The target is a prolyl 4-hydroxylase alpha subunit Fe(2+) 2OG dioxygenase domain-containing protein: MKIDIYDNILENHNAMLVDNEVRNLTWKYDYKSATNKPNLHWHNLLGHNSEECVAGGYEWADSIFNYATNKLDFKSKYGITGYERIYCNGQTFGLETHLHYDDSDSPIPAEQRYTFVYYPRLDWKAEWGGGTIIYNKDTLEIEGQSKYKGNRMVAFHGGVHPHGAAPISRHCYELRTIVVFKCIVS

The starting design is a 92-residue minibinder: MSEAERLFEEAEEILEAAEPRLDSMKASEQVEVASKVLGIVAGVLSPEARRELRRLNAELWWVALGSGDDEEAAREVRRMARQFRAERRRSR

Predicted structure:
Amino acid sequence: MKIDIYDNILENHNAMLVDNEVRNLTWKYDYKSATNKPNLHWHNLLGHNSEECVAGGYEWADSIFNYATNKLDFKSKYGITGYERIYCNGQTFGLETHLHYDDSDSPIPAEQRYTFVYYPRLDWKAEWGGGTIIYNKDTLEIEGQSKYKGNRMVAFHGGVHPHGAAPISRHCYELRTIVVFKCIVS
Amino acid sequence: MSEAERLFEEAEEILEAAEPRLDSMKASEQVEVASKVLGIVAGVLSPEARRELRRLNAELWWVALGSGDDEEAAREVRRMARQFRAERRRSR
Repeated sequence: MKIDIYDNILENHNAMLVDNEVRNLTWKYDYKSATNKPNLHWHNLLGHNSEECVAGGYEWADSIFNYATNKLDFKSKYGITGYERIYCNGQTFGLETHLHYDDSDSPIPAEQRYTFVYYPRLDWKAEWGGGTIIYNKDTLEIEGQSKYKGNRMVAFHGGVHPHGAAPISRHCYELRTIVVFKCIVS
Repeated sequence: MSEAERLFEEAEEILEAAEPRLDSMKASEQVEVASKVLGIVAGVLSPEARRELRRLNAELWWVALGSGDDEEAAREVRRMARQFRAERRRSR
């Protein structure tokens, strides 16, 4: 399966604090996950490195990256050498970006770009949808998927595989929020 | 009393209530205290003061997510408290 899933990745009280941090973000309605898709969605760039994240008041996000890479052995498992950026997306029904390729103008080669997504909404209900789907780059068949579940982190090779958000239910009135770590691997 | 002075006083009250209990708090609870204090004063701190206090808060988050050592976290909160009070004196 082309997606790794890590449930209960943060201790419960820490997960509650992160949920609160994300709920209190200020958002810009100005971001497209891919330039060839028509929809904008809510976005907040937290930083391109530890210094930027800390200066912006997003030290919690940088600390999640450091925890995953150093305490959970993700550095060794994935060959992580750092991250290009950490950001949050916010989406309501109809603003999810379906199957797409990353439109990065990054100088980092696609094969070295690995994506981690943390689901911060601890009260998210299964019937609200809004998970993550990974597609085969050649056939476009589904090769992996995760439901949205609070305090879950998923990992996938976003530089190689097309991917997207699963549909959000039209009965969901909550903001689908994710914390995205665009990591660099050797 | 200025808005800044009100915010410093509010944050100080939270910090003073927590300090005697730090040694009996979990590291994650200490992060909550420190983040609340910073959240109250962030907008009225100088850029340099805000950066320094946020750097100390980053070390506290690292302790909480990593070792979870309550005593190490308490030392970080006490360090932040000293820095917060130094910044409050400078703002007067």

The site is mostly helical. Binder helix 2 lies against target H13 and L17, while helix 3 covers hydrophobic target residues such as V18, W60 and Y67, along with the acidic E59. None of these binders has been made or tested, so all structures and outcomes are predictions.

## Round 1: R54E

Binder R54, on helix 3, rests against target V54, A55 and G57 and hydrogen-bonds to the A55 backbone. Would swapping the running best for the R54E variant improve predicted binding?

Result: No, a large setback. The variant has no reliable bound pose. The new negative charge may be repelled by target E59.

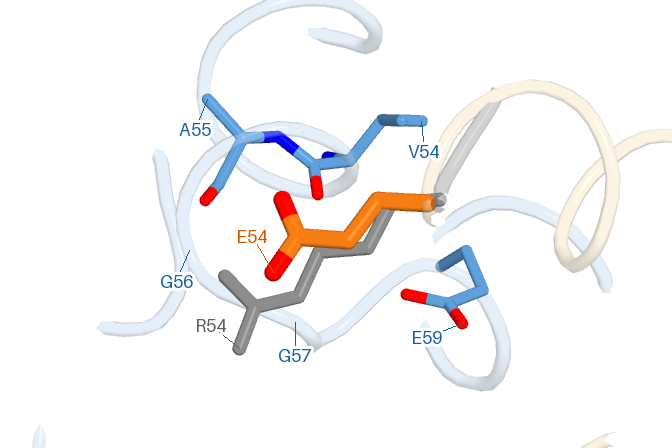
R54E overlaid on the earlier pose near target V54, A55 and E59, with the old side chain gray, the new one orange and target residues blue. In every panel, a dashed line is a polar contact in that particular model; the discussion ignores those that don't recur across predictions.

## Round 2: E32N

Binder E32, on helix 2, leans on target L17. Is predicted binding preserved, improved or reduced following E32N?

Result: Preserved, and E32 stays. The shorter asparagine only grazes L17, suggesting that this contact contributes little.

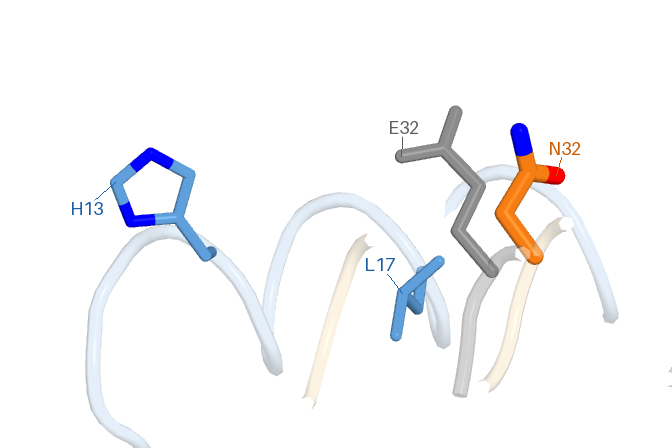
E32N beside target H13 and L17.

## Round 3: N57G

Binder N57, on helix 3, sits against target E59 and hydrogen-bonds to it. Does N57G compromise predicted binding relative to the running best?

Result: Yes, severely. No dependable pose emerges. Glycine has no side chain to offer E59, and its flexibility probably weakens the helix too.

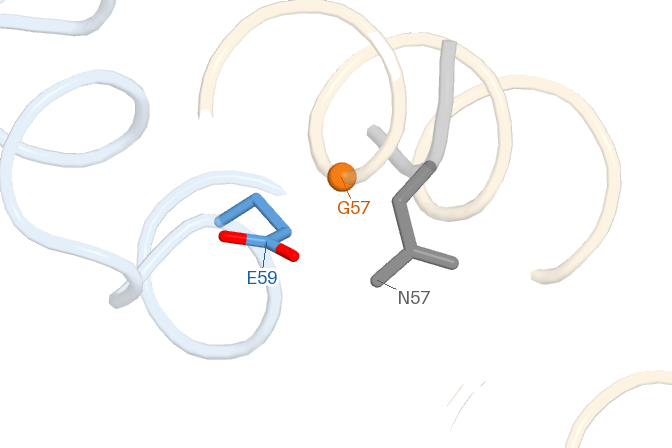
N57G overlaid on the earlier pose, with target E59.

## Round 4: W61N

Binder W61, on helix 3, nestles against target L17, V18 and W60. After W61N, how well is this binder expected to bind?

Result: Far less well than before. Its placement becomes uncertain, likely because a small polar amide cannot cover this hydrophobic patch.

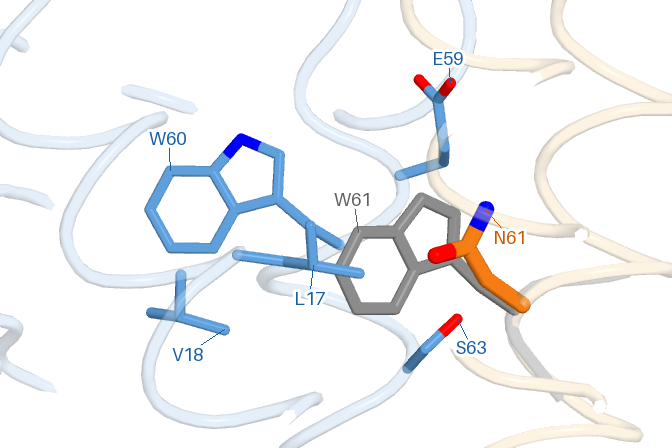
W61N overlaid on the earlier pose, with target L17, V18 and W60.

## Round 5: G66Q

Binder G66, on helix 3, only brushes target Y67 and K71. Does predicted binding get worse or better with G66Q?

Result: Most likely neither, so G66 stays. Glutamine lies against Y67, and its backbone hydrogen-bonds to K71. That bond needs no side chain, and the added packing seems to be worth little.

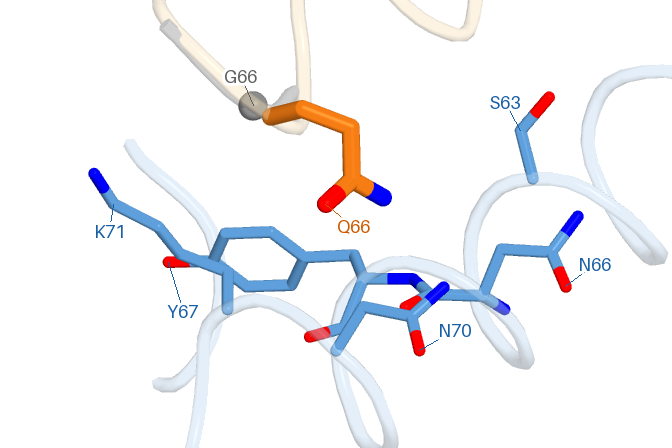
G66Q near target Y67 and K71.

## Round 6: A58S

Binder A58, on helix 3, touches target E59. Would trading the running best for the A58S variant improve modelled binding?

Result: No, it's a lateral change, and A58 stays. Serine keeps the same contact, so either small side chain appears to fit.

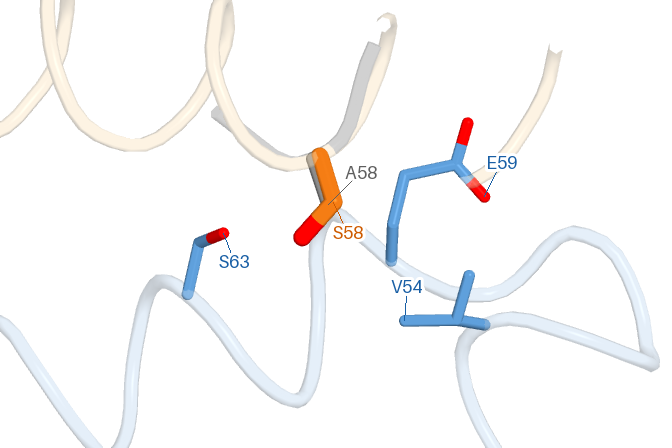
A58S among target V54, E59 and S63.

## Round 7: E29P

Binder E29, on helix 2, makes only glancing contact with target H13. Is modelled binding preserved, improved or reduced following E29P?

Result: Greatly reduced. There is no convincing bound arrangement. With so little contact to lose, the likely cause is proline distorting the helix, since it lacks a backbone amide hydrogen.

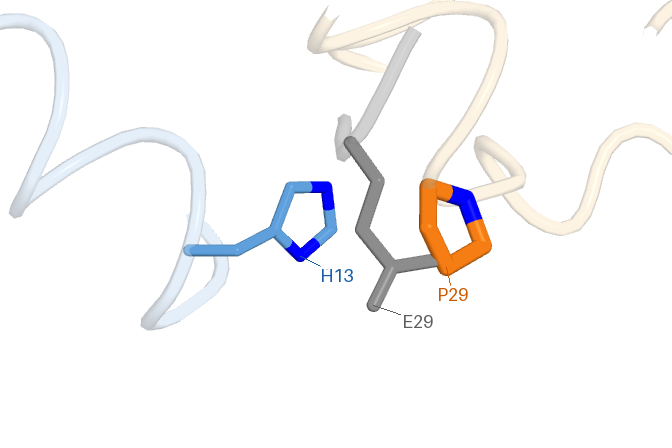
E29P beside target H13.

## Round 8: S28T

Binder S28, also on helix 2, rests on target H13. Does S28T compromise expected binding?

Result: Yes, it does. The binder can no longer be placed reliably. Threonine branches right next to the backbone, which may crowd H13 or strain the helix.

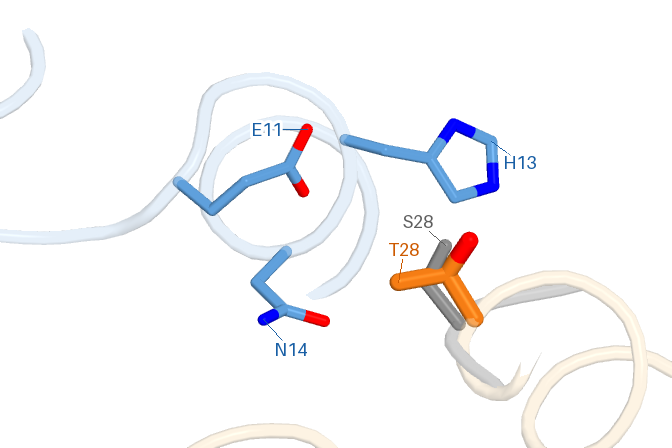
S28T near target E11, H13 and N14.

## Round 9: W61M

The running best is still the starting design, with W61 against target L17, V18 and W60. After W61M, how well is it predicted to bind?

Result: Much less well than before. No trustworthy pose appears. Methionine is hydrophobic but slim and flexible, which suggests the patch needs tryptophan's broad, rigid surface.

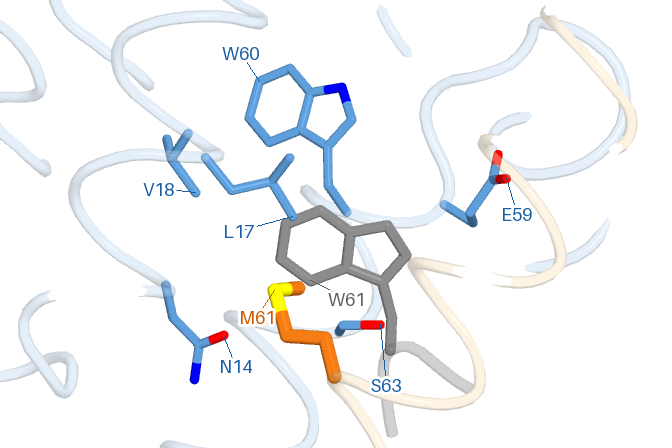
W61M with target L17, V18 and W60.

## Round 10: R54H

Binder R54 contacts target V54, A55 and G57, with a hydrogen bond to the A55 backbone. Does computed binding get worse or better with R54H?

Result: Better, most likely, and this becomes the running best. Histidine gives up A55, keeps V54 and G57, and both touches and hydrogen-bonds to target E59. Binder E29 also settles against target H13. The compact ring plausibly holds a hydrogen-bond donor at a good distance from E59.

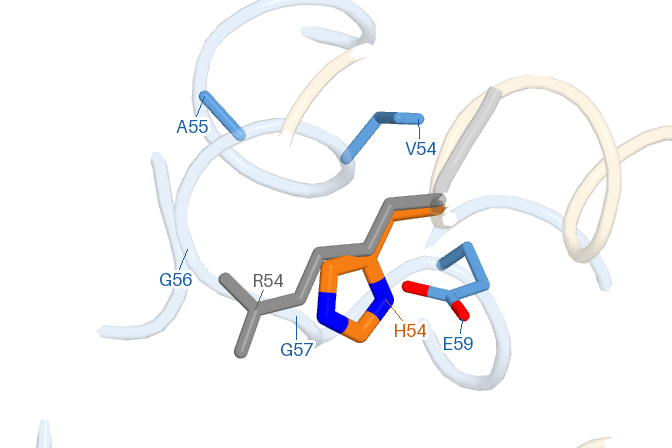
R54H with target V54, A55, G57 and E59.

## Round 11: W62N

In the running best, binder W62 on helix 3 lies against target N66. Would switching to the W62N variant improve predicted binding?

Result: Yes, a large improvement, and it is carried forward. Asparagine hydrogen-bonds to target S63 and N66. Binder A58 now reaches target V54, and binder W61 reaches target E59. A small amide probably suits these polar neighbours and lets the helix sit closer.

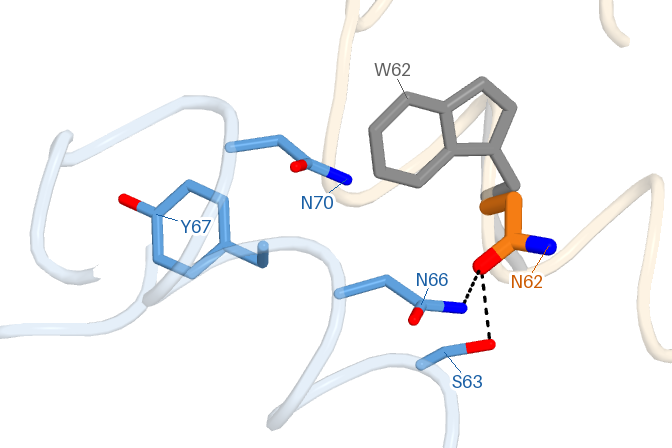
W62N near target S63 and N66.

## Round 12: S28D

Binder S28 now hydrogen-bonds to target H13 as well as touching it. Is expected binding preserved, improved or reduced following S28D?

Result: Preserved, and S28 stays. Aspartate still touches H13 but loses the hydrogen bond. That tolerance fits the idea that threonine's trouble is its branching beside the backbone.

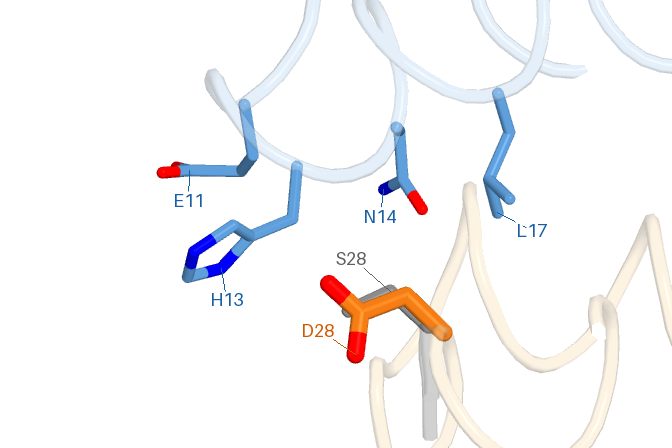
S28D near target E11, H13 and N14.

## Round 13: G39R

Binder G39, on helix 2, has no lasting contact with the target. Does G39R compromise modelled binding?

Result: No, it's an improvement, and it joins the running best. Arginine forms a salt bridge with target E21. Its reach and positive charge likely explain the gain, though replacing glycine may also steady the helix.

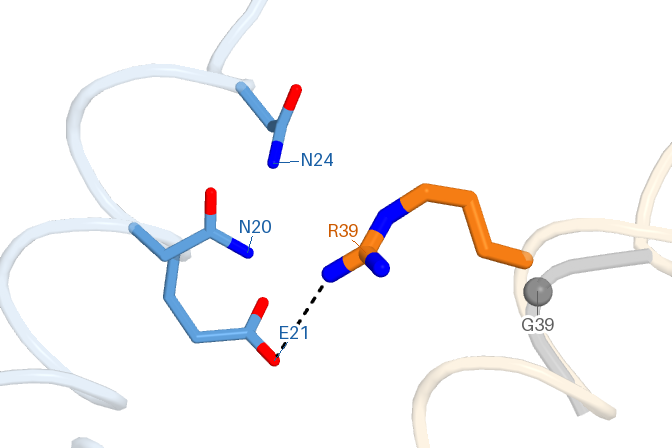
G39R with target N20, E21 and N24.

## Round 14: Q83V

Binder Q83 sits on helix 4, away from the interface. After Q83V, how well is this binder expected to bind?

Result: Probably better than before, and the replacement is kept. Valine makes no consistent target contact either, so the contacts don't explain the gain.

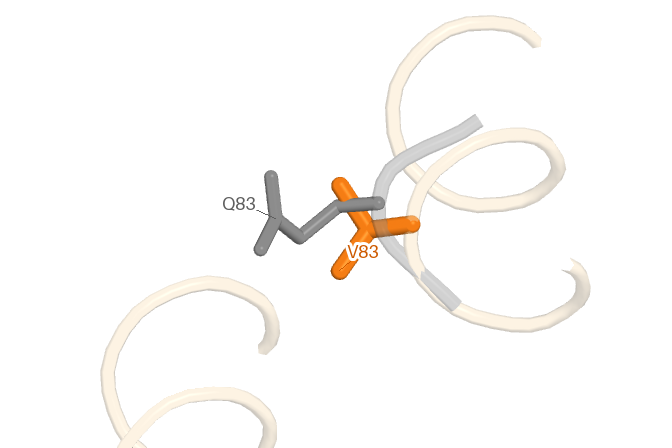
Q83V, with no target residue close enough to draw.

## Round 15: W61H

Binder W61 still covers target L17, V18 and W60. Does predicted binding get worse or better with W61H?

Result: Much worse, most likely. Histidine touches target W60 and S63 but loses L17 and V18, and binder N62 loses its hydrogen bond to S63. A smaller, more polar aromatic ring apparently cannot span the patch.

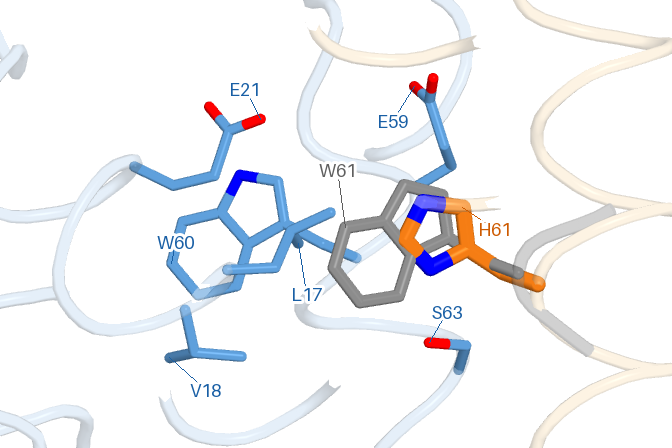
W61H with target L17, V18, W60 and S63.

## Round 16: W61Q

Here glutamine replaces the same binder tryptophan over target L17, V18 and W60. Would swapping the running best for the W61Q variant improve computed binding?

Result: No, a major setback. The bound pose is uncertain. Though longer than asparagine, glutamine presumably has the same shortage of nonpolar surface.

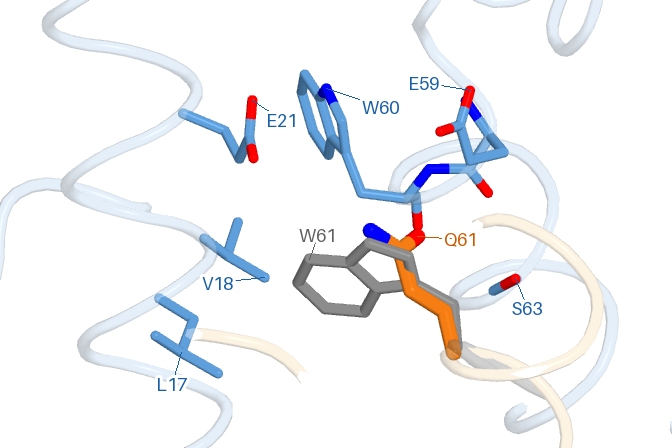
W61Q overlaid on the earlier pose, with target L17, V18 and W60.

## Round 17: H54S

Binder H54 lies against target G57 and E59 and hydrogen-bonds to the latter. Is predicted binding preserved, improved or reduced following H54S?

Result: Reduced, so H54 stays. Serine only skims target V54. Binder W61 picks up target E59, but binder V31 loses target L17. Serine is probably too short to engage E59 from here.

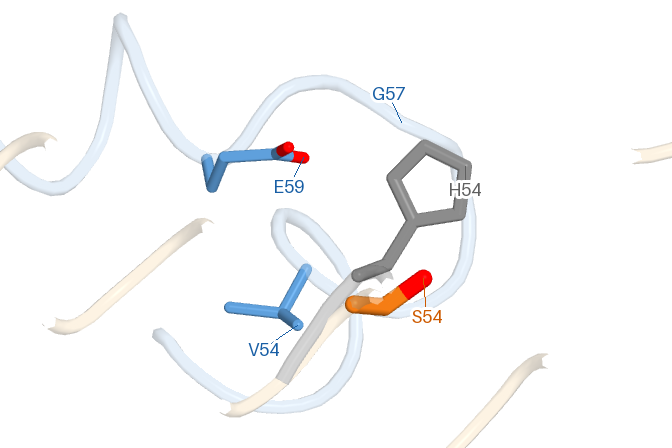
H54S with target V54, G57 and E59.

## Round 18: L65V

Binder L65, on helix 3, fits among target N14, S63, I64 and Y67. Does L65V compromise predicted binding relative to the running best?

Result: No, it roughly matches it, and L65 stays. Valine keeps only S63 and Y67. Binder N62 trades its hydrogen bond to S63 for packing, binder G66 loses its backbone bond to target K71, and binder W61 gains contact with target E59. The gains may offset the losses.

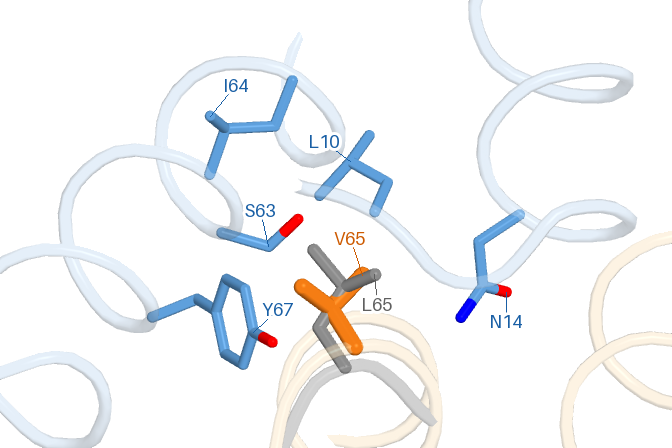
L65V with target N14, S63, I64 and Y67.

## The overall best

The best design carries G39R/R54H/W62N/Q83V and is predicted to bind far better than the start, with a confidently modelled interface.

Its sequence is: MSEAERLFEEAEEILEAAEPRLDSMKASEQVEVASKVLRIVAGVLSPEARRELHRLNAELWNVALGSGDDEEAAREVRRMARVFRAERRRSR

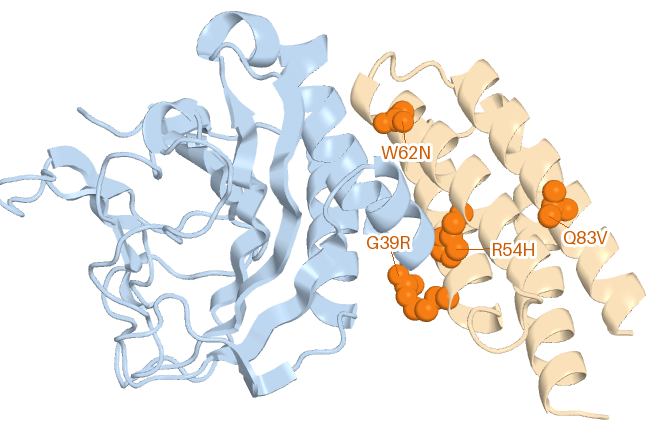
The whole final complex, with the target pale blue, the binder pale orange and side chains that differ from the start as orange spheres.

## What this target wants

The predictions favor a hydrophobic anchor surrounded by well-matched polar contacts. The anchor is binder W61, spread across target L17, V18 and W60. Binder L65 adds packing nearby, where valine does about as well.

Around the anchor on helix 3, they favor histidine at binder position 54 and asparagine at 57, both hydrogen-bonding to target E59. At binder position 62, asparagine bonded to target S63 and N66 does far better than a bulky tryptophan. On helix 2, they favor arginine at 39 to pair with target E21, while binder S28, E29, V31 and E32 cover target H13 and L17. Valine at binder position 83 is also favored, for unclear reasons.

There is some freedom in the binder, as S28D, E32N, A58S and G66Q each leave predicted binding about the same. The replacements to avoid are smaller or more polar side chains at 61, glutamate or a short serine at 54, glycine at 57, proline at 29 and threonine at 28.